The target was a MerR family transcriptional regulator from Gammaproteobacteria.

Target sequence: MSEQRPPIEAIDVEEPEALTLYQVCSILELRTEVVCEWVAEGVVQPSGKRLGEWRFAPGQIVRARRARRLQRDLELNTESLPLVLDLLGELEQLRARLRLFEKRFLE

Starting antibody Fv, with VH and VL each numbered sequentially: VH: EVQLQQSGAELVRPGASVKLSCTASGFTISDHLIHWVKQRPEQGLEWIGRIIPLNGKTRYAPKFQDKATITADTSSNTAYLQLSSLTSEDTAVYYCTRMLTDYGPKEDYWGQGTTLTVSS VL: DIQMTQTTSSLSASLGDRVTISCRASQDISDELNWYQQKPDGTVKLLIYYASNLYSGVPSRFSGSGSGTDYSLTISNLEQEDIATYFCQQDDSYPFTFGGGTKLEIK

Computed backbone of the complex, before any changes:
Amino acid sequence: MSEQRPPIEAIDVEEPEALTLYQVCSILELRTEVVCEWVAEGVVQPSGKRLGEWRFAPGQIVRARRARRLQRDLELNTESLPLVLDLLGELEQLRARLRLFEKRFLE
Amino acid sequence: EVQLQQSGAELVRPGASVKLSCTASGFTISDHLIHWVKQRPEQGLEWIGRIIPLNGKTRYAPKFQDKATITADTSSNTAYLQLSSLTSEDTAVYYCTRMLTDYGPKEDYWGQGTTLTVSS
Amino acid sequence: DIQMTQTTSSLSASLGDRVTISCRASQDISDELNWYQQKPDGTVKLLIYYASNLYSGVPSRFSGSGSGTDYSLTISNLEQEDIATYFCQQDDSYPFTFGGGTKLEIK
Repeated sequence: MSEQRPPIEAIDVEEPEALTLYQVCSILELRTEVVCEWVAEGVVQPSGKRLGEWRFAPGQIVRARRARRLQRDLELNTESLPLVLDLLGELEQLRARLRLFEKRFLE
Repeated sequence: EVQLQQSGAELVRPGASVKLSCTASGFTISDHLIHWVKQRPEQGLEWIGRIIPLNGKTRYAPKFQDKATITADTSSNTAYLQLSSLTSEDTAVYYCTRMLTDYGPKEDYWGQGTTLTVSS
Repeated sequence: DIQMTQTTSSLSASLGDRVTISCRASQDISDELNWYQQKPDGTVKLLIYYASNLYSGVPSRFSGSGSGTDYSLTISNLEQEDIATYFCQQDDSYPFTFGGGTKLEIK
């Protein structure tokens, strides 16, 4: 769950709202063609059938932010990002499971 | 034990160049990013830039674009910071660091710092 | 460039006190905020990453909070070894930038 702020608005607080393409571009400081390329390559997956109807759920916004950081830090090409993001997700899950194992069996 | 061991203090004249070194032990630098940070007396810390030692690609803060050159030699496990056309503004302590990232090990290491004095 | 401001440059407190050091970013940095401790001998150590996560080996009397543009480091039960200068640092965007530091002294 992302850190809460008092709402800028009075509306969308019980769960983070999905963002449009333009909102994602604004928040991540990305050009629209970059985000469109990311969708085409499977880096992120919005809901919706047409570009104007795309909505990016909070999990996809988190994934997009990590993708931006990976491209910045490792200078990965776009076609490599889905694999790296998926591997990092697996690693996080394995580390979480290992910590539960250590807590249960080694304490 | 993980360490970033930096080269010793330097006293140089204005207009010269200097090359500072940062040798890693306990990890392989080509698996990580190495950053350089400047600290002047009475001032905070300034990020100079970083290198990806595996492929040599660099990024610099705009202020250091024409001042600093960061390189790495993976065979010696050493990163370098070269500063050119030295002036009194370059008198500072310089740190190398391996900073924590959200996609790598949750580990942060800093070298001990190298003092550079530029004096006529 | 994102400017990081620590308005308090120097702070005196007594052993056992609770102190809070503030840091403001010139724009929303989405919790990409770290806290560093620099001892008088020049040694720099990470205390808090991602605004609120305690770095391994750091005493639990250190904590971080905040979101958006406003962040804080809190030291409870102040100890002699906490004499140091404390810097906030954003890693949301290159160039990474640091606050000006808050020097903590024990009176």

Nothing was measured at the bench; every structure and every effect on binding was a model's prediction.

## Mutant 1

With VH T58I and VL D31E/Y94H, the predicted verdict was worse binding. In CDR-L3, VL Tyr94 had rested against target Arg72 and hydrogen-bonded to target Asp73. The shorter histidine kept only the packing, a plausible cost, though the swaps were not tested separately. VH position 58 still just grazed the target, and VL position 31 made no lasting contact. We kept the starting design.

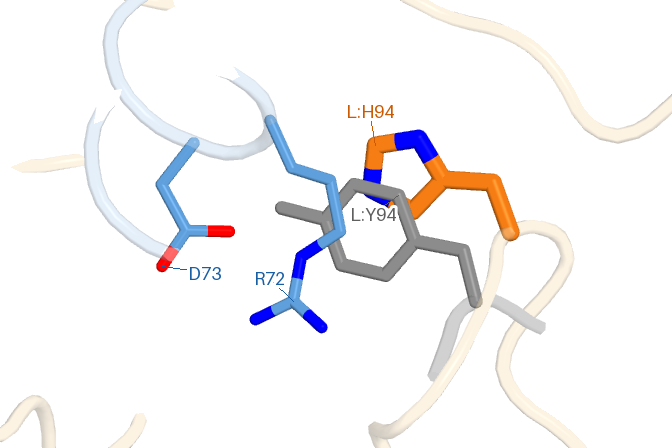
VL Y94H beside target Arg72 and Asp73, with the old side chain gray, the new one orange and target residues blue. The close-ups each come from a single predicted structure, whose polar contacts are dashed; the description keeps to bonds found in a majority of the models.

## Mutant 2

The VH I52D/D102W mutant was computed to destabilize binding. In CDR-H2, VH Ile52 had lain against target Leu74 and Glu75, whereas aspartate only brushed target Asp73. In CDR-H3, VH Trp102 touched target Arg66, Arg69, Leu70 and Leu88 but gave up salt bridges to both arginines, and the pose moved. Either lost packing or lost charge pairing could have hurt, and we dropped both swaps.

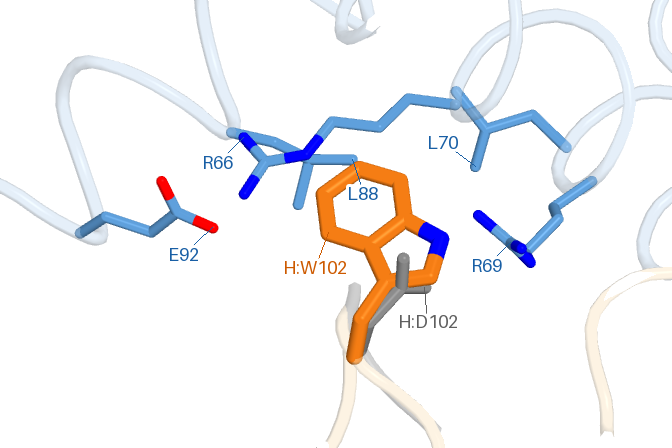
VH D102W with target Arg66, Arg69, Leu70 and Leu88.

## Mutant 3

Under VH Y103F and VL Y50F, interaction with the target was predicted to be favoured. Without its hydroxyl, the CDR-H3 ring lost its hydrogen bond to target Asp73 and settled against target Leu70, Leu74 and Leu88, greasy company that probably suited phenylalanine. Neighbouring VH Asp102 gained contacts with target Arg66 and Leu70, while VL Phe50, in CDR-L2, leaned on target Arg65. The pair shared the credit, and this became the current lead.

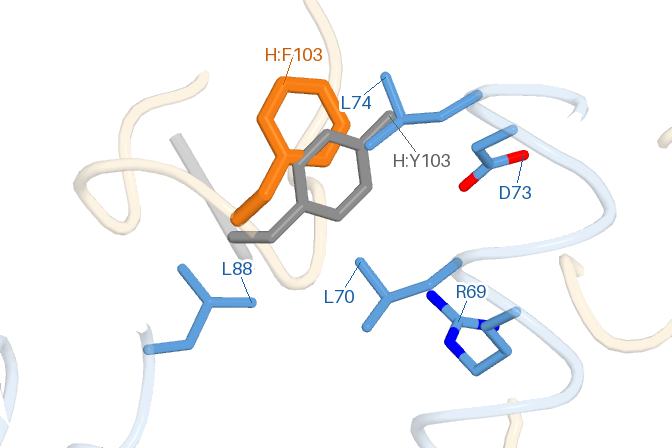
VH Y103F among target Leu70, Asp73, Leu74 and Leu88.

## Mutant 4

Once VH K57R/T58S and VL Q27I were made, the binder was expected to grip more tightly than the current lead. In CDR-H2, VH Arg57 added a salt bridge to target Glu75, which lysine had merely rested against; VH Ser58 stayed marginal. In CDR-L1, VL Ile27 gave up glutamine's hydrogen bond to target Glu29. No single swap could be credited, and all three went forward.

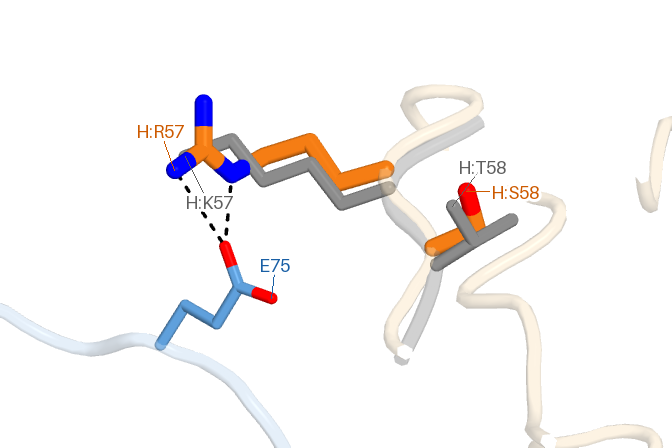
VH K57R/T58S near target Glu75.

## Mutant 5

For VL F50W, the model's verdict was poorer binding. In the current lead, VL Phe50 had come to lie against target Arg5. Tryptophan met target Arg69 instead, the pose shifted, and VH Asp102 lost touch with target Leu70. The larger ring perhaps could not fit without disturbing other contacts, so phenylalanine stayed.

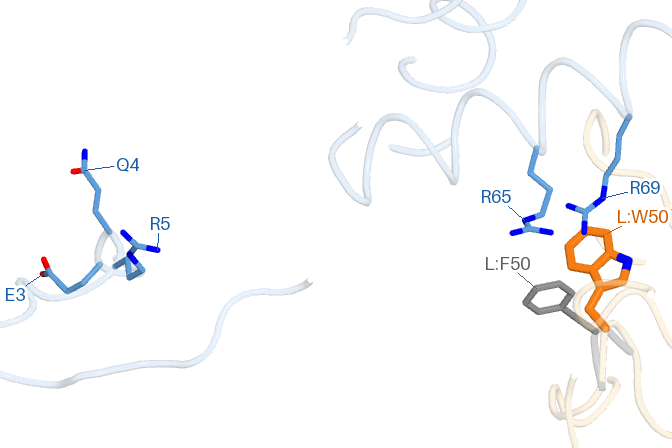
VL F50W with target Arg5, Arg65 and Arg69.

## Mutant 6

VL D31R was computed to be neutral for binding. Neither aspartate nor arginine held a lasting target contact from this CDR-L1 position, which probably explained why even a charge reversal mattered so little. We did not keep it.

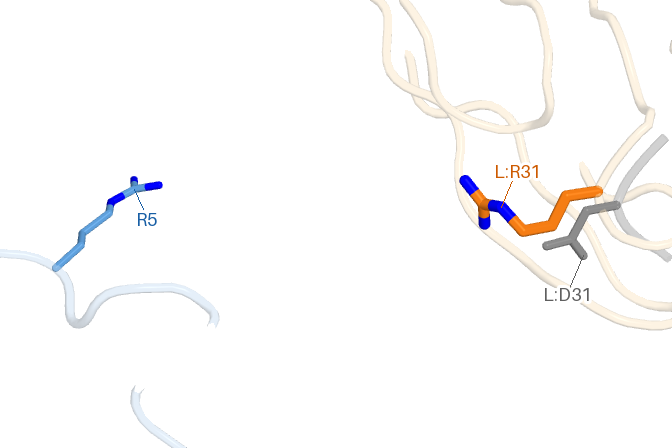
VL D31R and target Arg5.

## Mutant 7

Under VH R57V and VL D91L/Y94F, the modelled interaction was strongly disfavoured. Each swap removed a polar link: VH Arg57's salt bridge to target Glu75, VL Asp91's salt bridge to target Arg69, and VL Tyr94's hydrogen bond to target Asp73. The pose also moved. Hydrophobic side chains seemed poor partners for this charged stretch, though the blame could not be divided. The current lead stood.

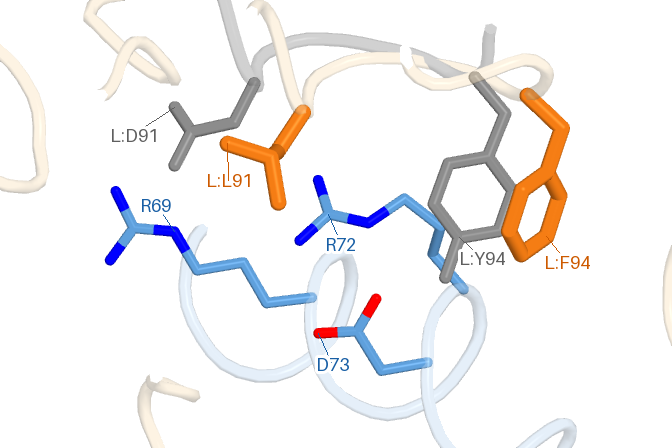
VL D91L/Y94F facing target Arg69, Arg72 and Asp73.

## Mutant 8

Once VL D92F was made, the binder was predicted to hold the target more tightly. This CDR-L3 aspartate had formed a salt bridge with target Arg68, but it also sat near the like charge of target Glu29. Phenylalanine packed against target Leu28, Glu29 and Arg68 while preserving the backbone hydrogen bonds to Arg68 and Arg72. Added packing and relief from repulsion apparently outweighed the lost bridge, and this became the current lead.

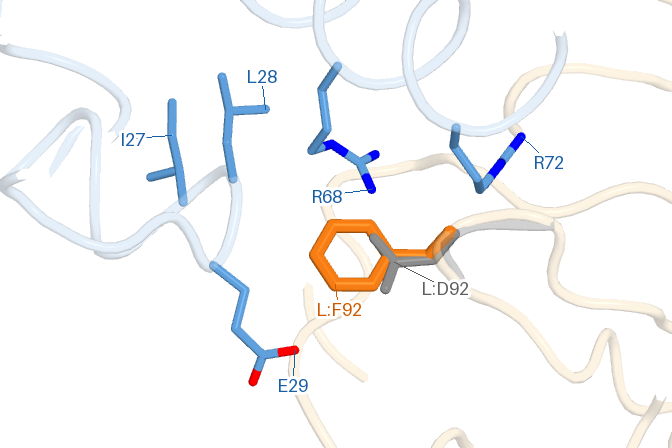
VL D92F beside target Leu28, Glu29, Arg68 and Arg72.

## Mutant 9

For VH L33R, the predicted verdict was much worse binding. In CDR-H1, VH Leu33 had sat against target Asp73. Arginine might have seemed a natural partner for that acid, but it hydrogen-bonded to the backbone without forming a salt bridge, and VH Ile52 lost its contact with target Leu74. The site probably preferred a compact, nonpolar side chain, so leucine stayed.

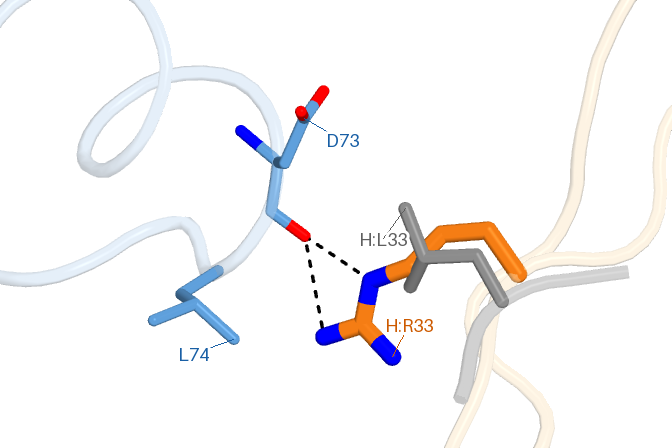
VH L33R next to target Asp73 and Leu74.

## Mutant 10

VL I27S came out neutral for predicted binding. Isoleucine had only skimmed target Glu29, and serine made no lasting contact, so there was apparently little to lose at this edge of the interface. We retained isoleucine.

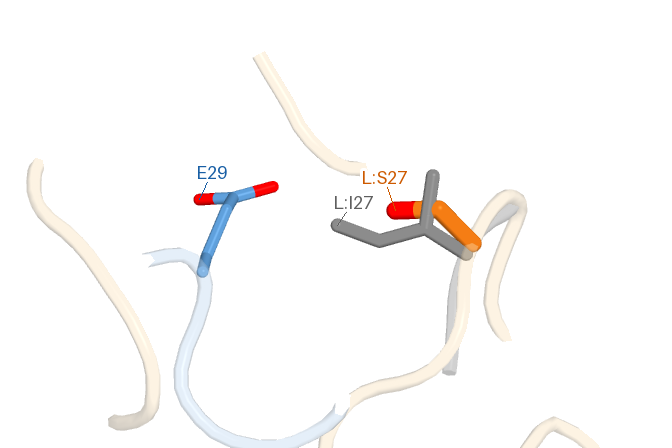
VL I27S near target Glu29.

## Mutant 11

Under VH F103I and VL D28W/F96Y, the interaction was predicted to be disfavoured. VH Ile103 reached only target Leu74, where phenylalanine had spanned three leucines. VL Trp28 gained packing on target Ile27, and VL Tyr96 added a hydrogen bond to target Arg72. The underfilled leucine patch was a likely culprit, though it was not tested alone. All three swaps were dropped.

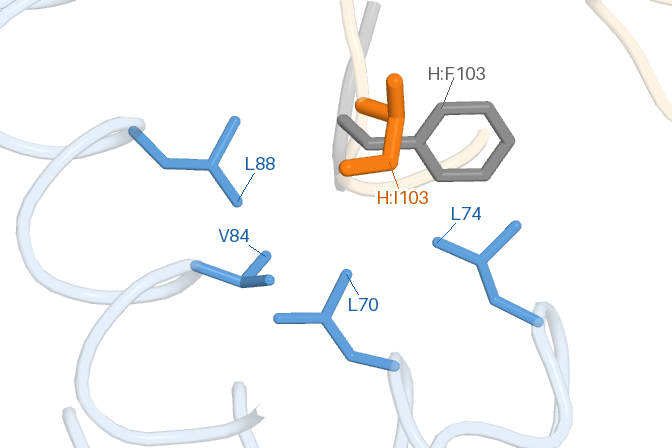
VH F103I with target Leu70, Leu74 and Leu88.

## Mutant 12

Once VH L33F and VL F92W were made, the binder was expected to grip far more loosely. VH Phe33 extended to target Leu74, but VH Ile52 lost its packing on target Leu74 and Glu75, and VH Arg50 lost its hydrogen bond to the backbone of target Arg72. VL Trp92 no longer touched target Glu29. Crowding at VH position 33 would fit the earlier arginine result, although tryptophan may have contributed. Neither swap was kept.

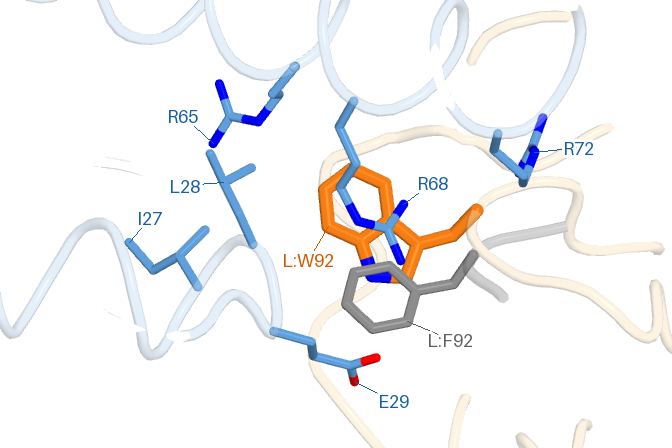
VL F92W alongside target Leu28, Glu29, Arg68 and Arg72.

## Mutant 13

For VH R57Y, the computed verdict was that binding held steady. Tyrosine lost the salt bridge to target Glu75 but still lay against that residue. This suggested that the bridge was dispensable when a large side chain supplied packing. Arginine remained in the current lead.

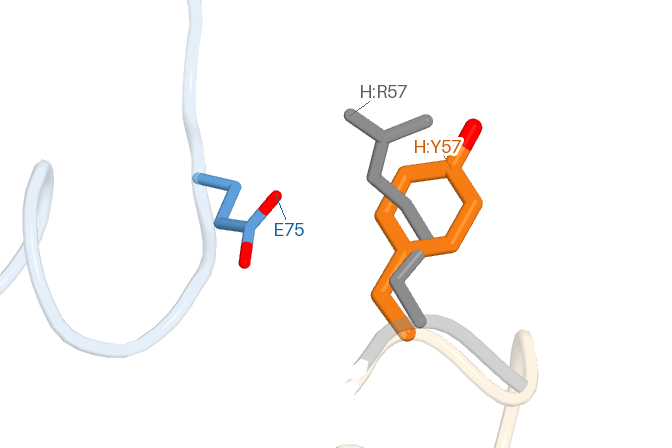
VH R57Y beside target Glu75.

## Mutant 14

VL D91H was predicted to destabilize binding. Histidine kept the backbone hydrogen bond to target Arg72 but lost both the salt bridge and the backbone hydrogen bond to target Arg69, just as leucine had. Because this swap came alone, it argued more directly for an acid here, and aspartate stayed.

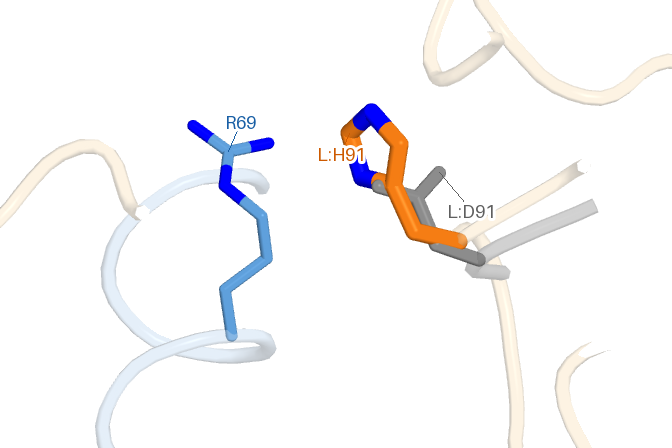
VL D91H facing target Arg69.

## Mutant 15

Under VH D102E and VL F92W, the modelled interaction was disfavoured. VH Glu102 formed salt bridges with target Arg66 and Arg69 but lost aspartate's packing and backbone hydrogen bond at Arg66. VL Trp92 again missed target Glu29, and VL Glu32 lost its bridges to target Arg65 and Arg68. Keeping the charge and the aromatic character was not enough, though neither swap could be blamed alone. We discarded both.

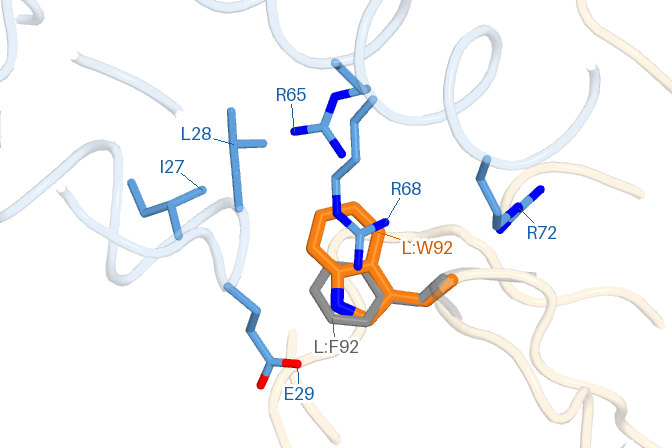
VL F92W with target Glu29, Arg65, Arg68 and Arg72.

## What this target wanted

The best design was mutant 8, carrying VH K57R/T58S/Y103F and VL Q27I/Y50F/D92F. It was predicted to bind far better than the start, with a confidently modelled interface.

Final sequence: VH: EVQLQQSGAELVRPGASVKLSCTASGFTISDHLIHWVKQRPEQGLEWIGRIIPLNGRSRYAPKFQDKATITADTSSNTAYLQLSSLTSEDTAVYYCTRMLTDFGPKEDYWGQGTTLTVSS VL: DIQMTQTTSSLSASLGDRVTISCRASIDISDELNWYQQKPDGTVKLLIYFASNLYSGVPSRFSGSGSGTDYSLTISNLEQEDIATYFCQQDFSYPFTFGGGTKLEIK

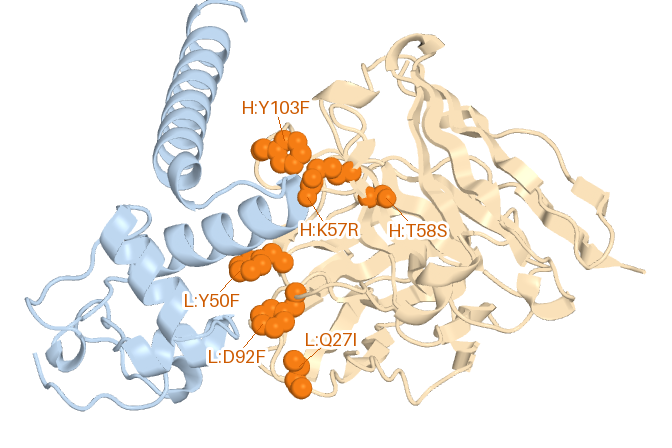
The final complex, with the target pale blue, the binder pale orange and side chains changed from the start as orange spheres.

The predictions favoured acids facing the target's helical arginines: VL Asp91 and VH Asp102 at Arg69, and VL Glu32 at Arg65, Arg68 and Arg69. They favoured phenylalanine where leucines lay within reach, with VH Phe103 on target Leu70, Leu74 and Leu88, and VL Phe92 on target Leu28.

Around target Arg72 to Glu75, the preferred designs kept compact, nonpolar VH Leu33 and Ile52, the salt bridge from VH Arg50, the rings of VL Tyr94 and Phe96, and the tyrosine's hydrogen bond to Asp73. VH position 57 accepted arginine or tyrosine, while VL positions 27 and 31 tolerated change.

The clearest things to avoid were arginine at VH position 33, tryptophan at VL position 50 and loss of the acid at VL position 91. Tryptophan at VL position 92, and phenylalanine at VH position 33, were also suspect, though only tried alongside other swaps.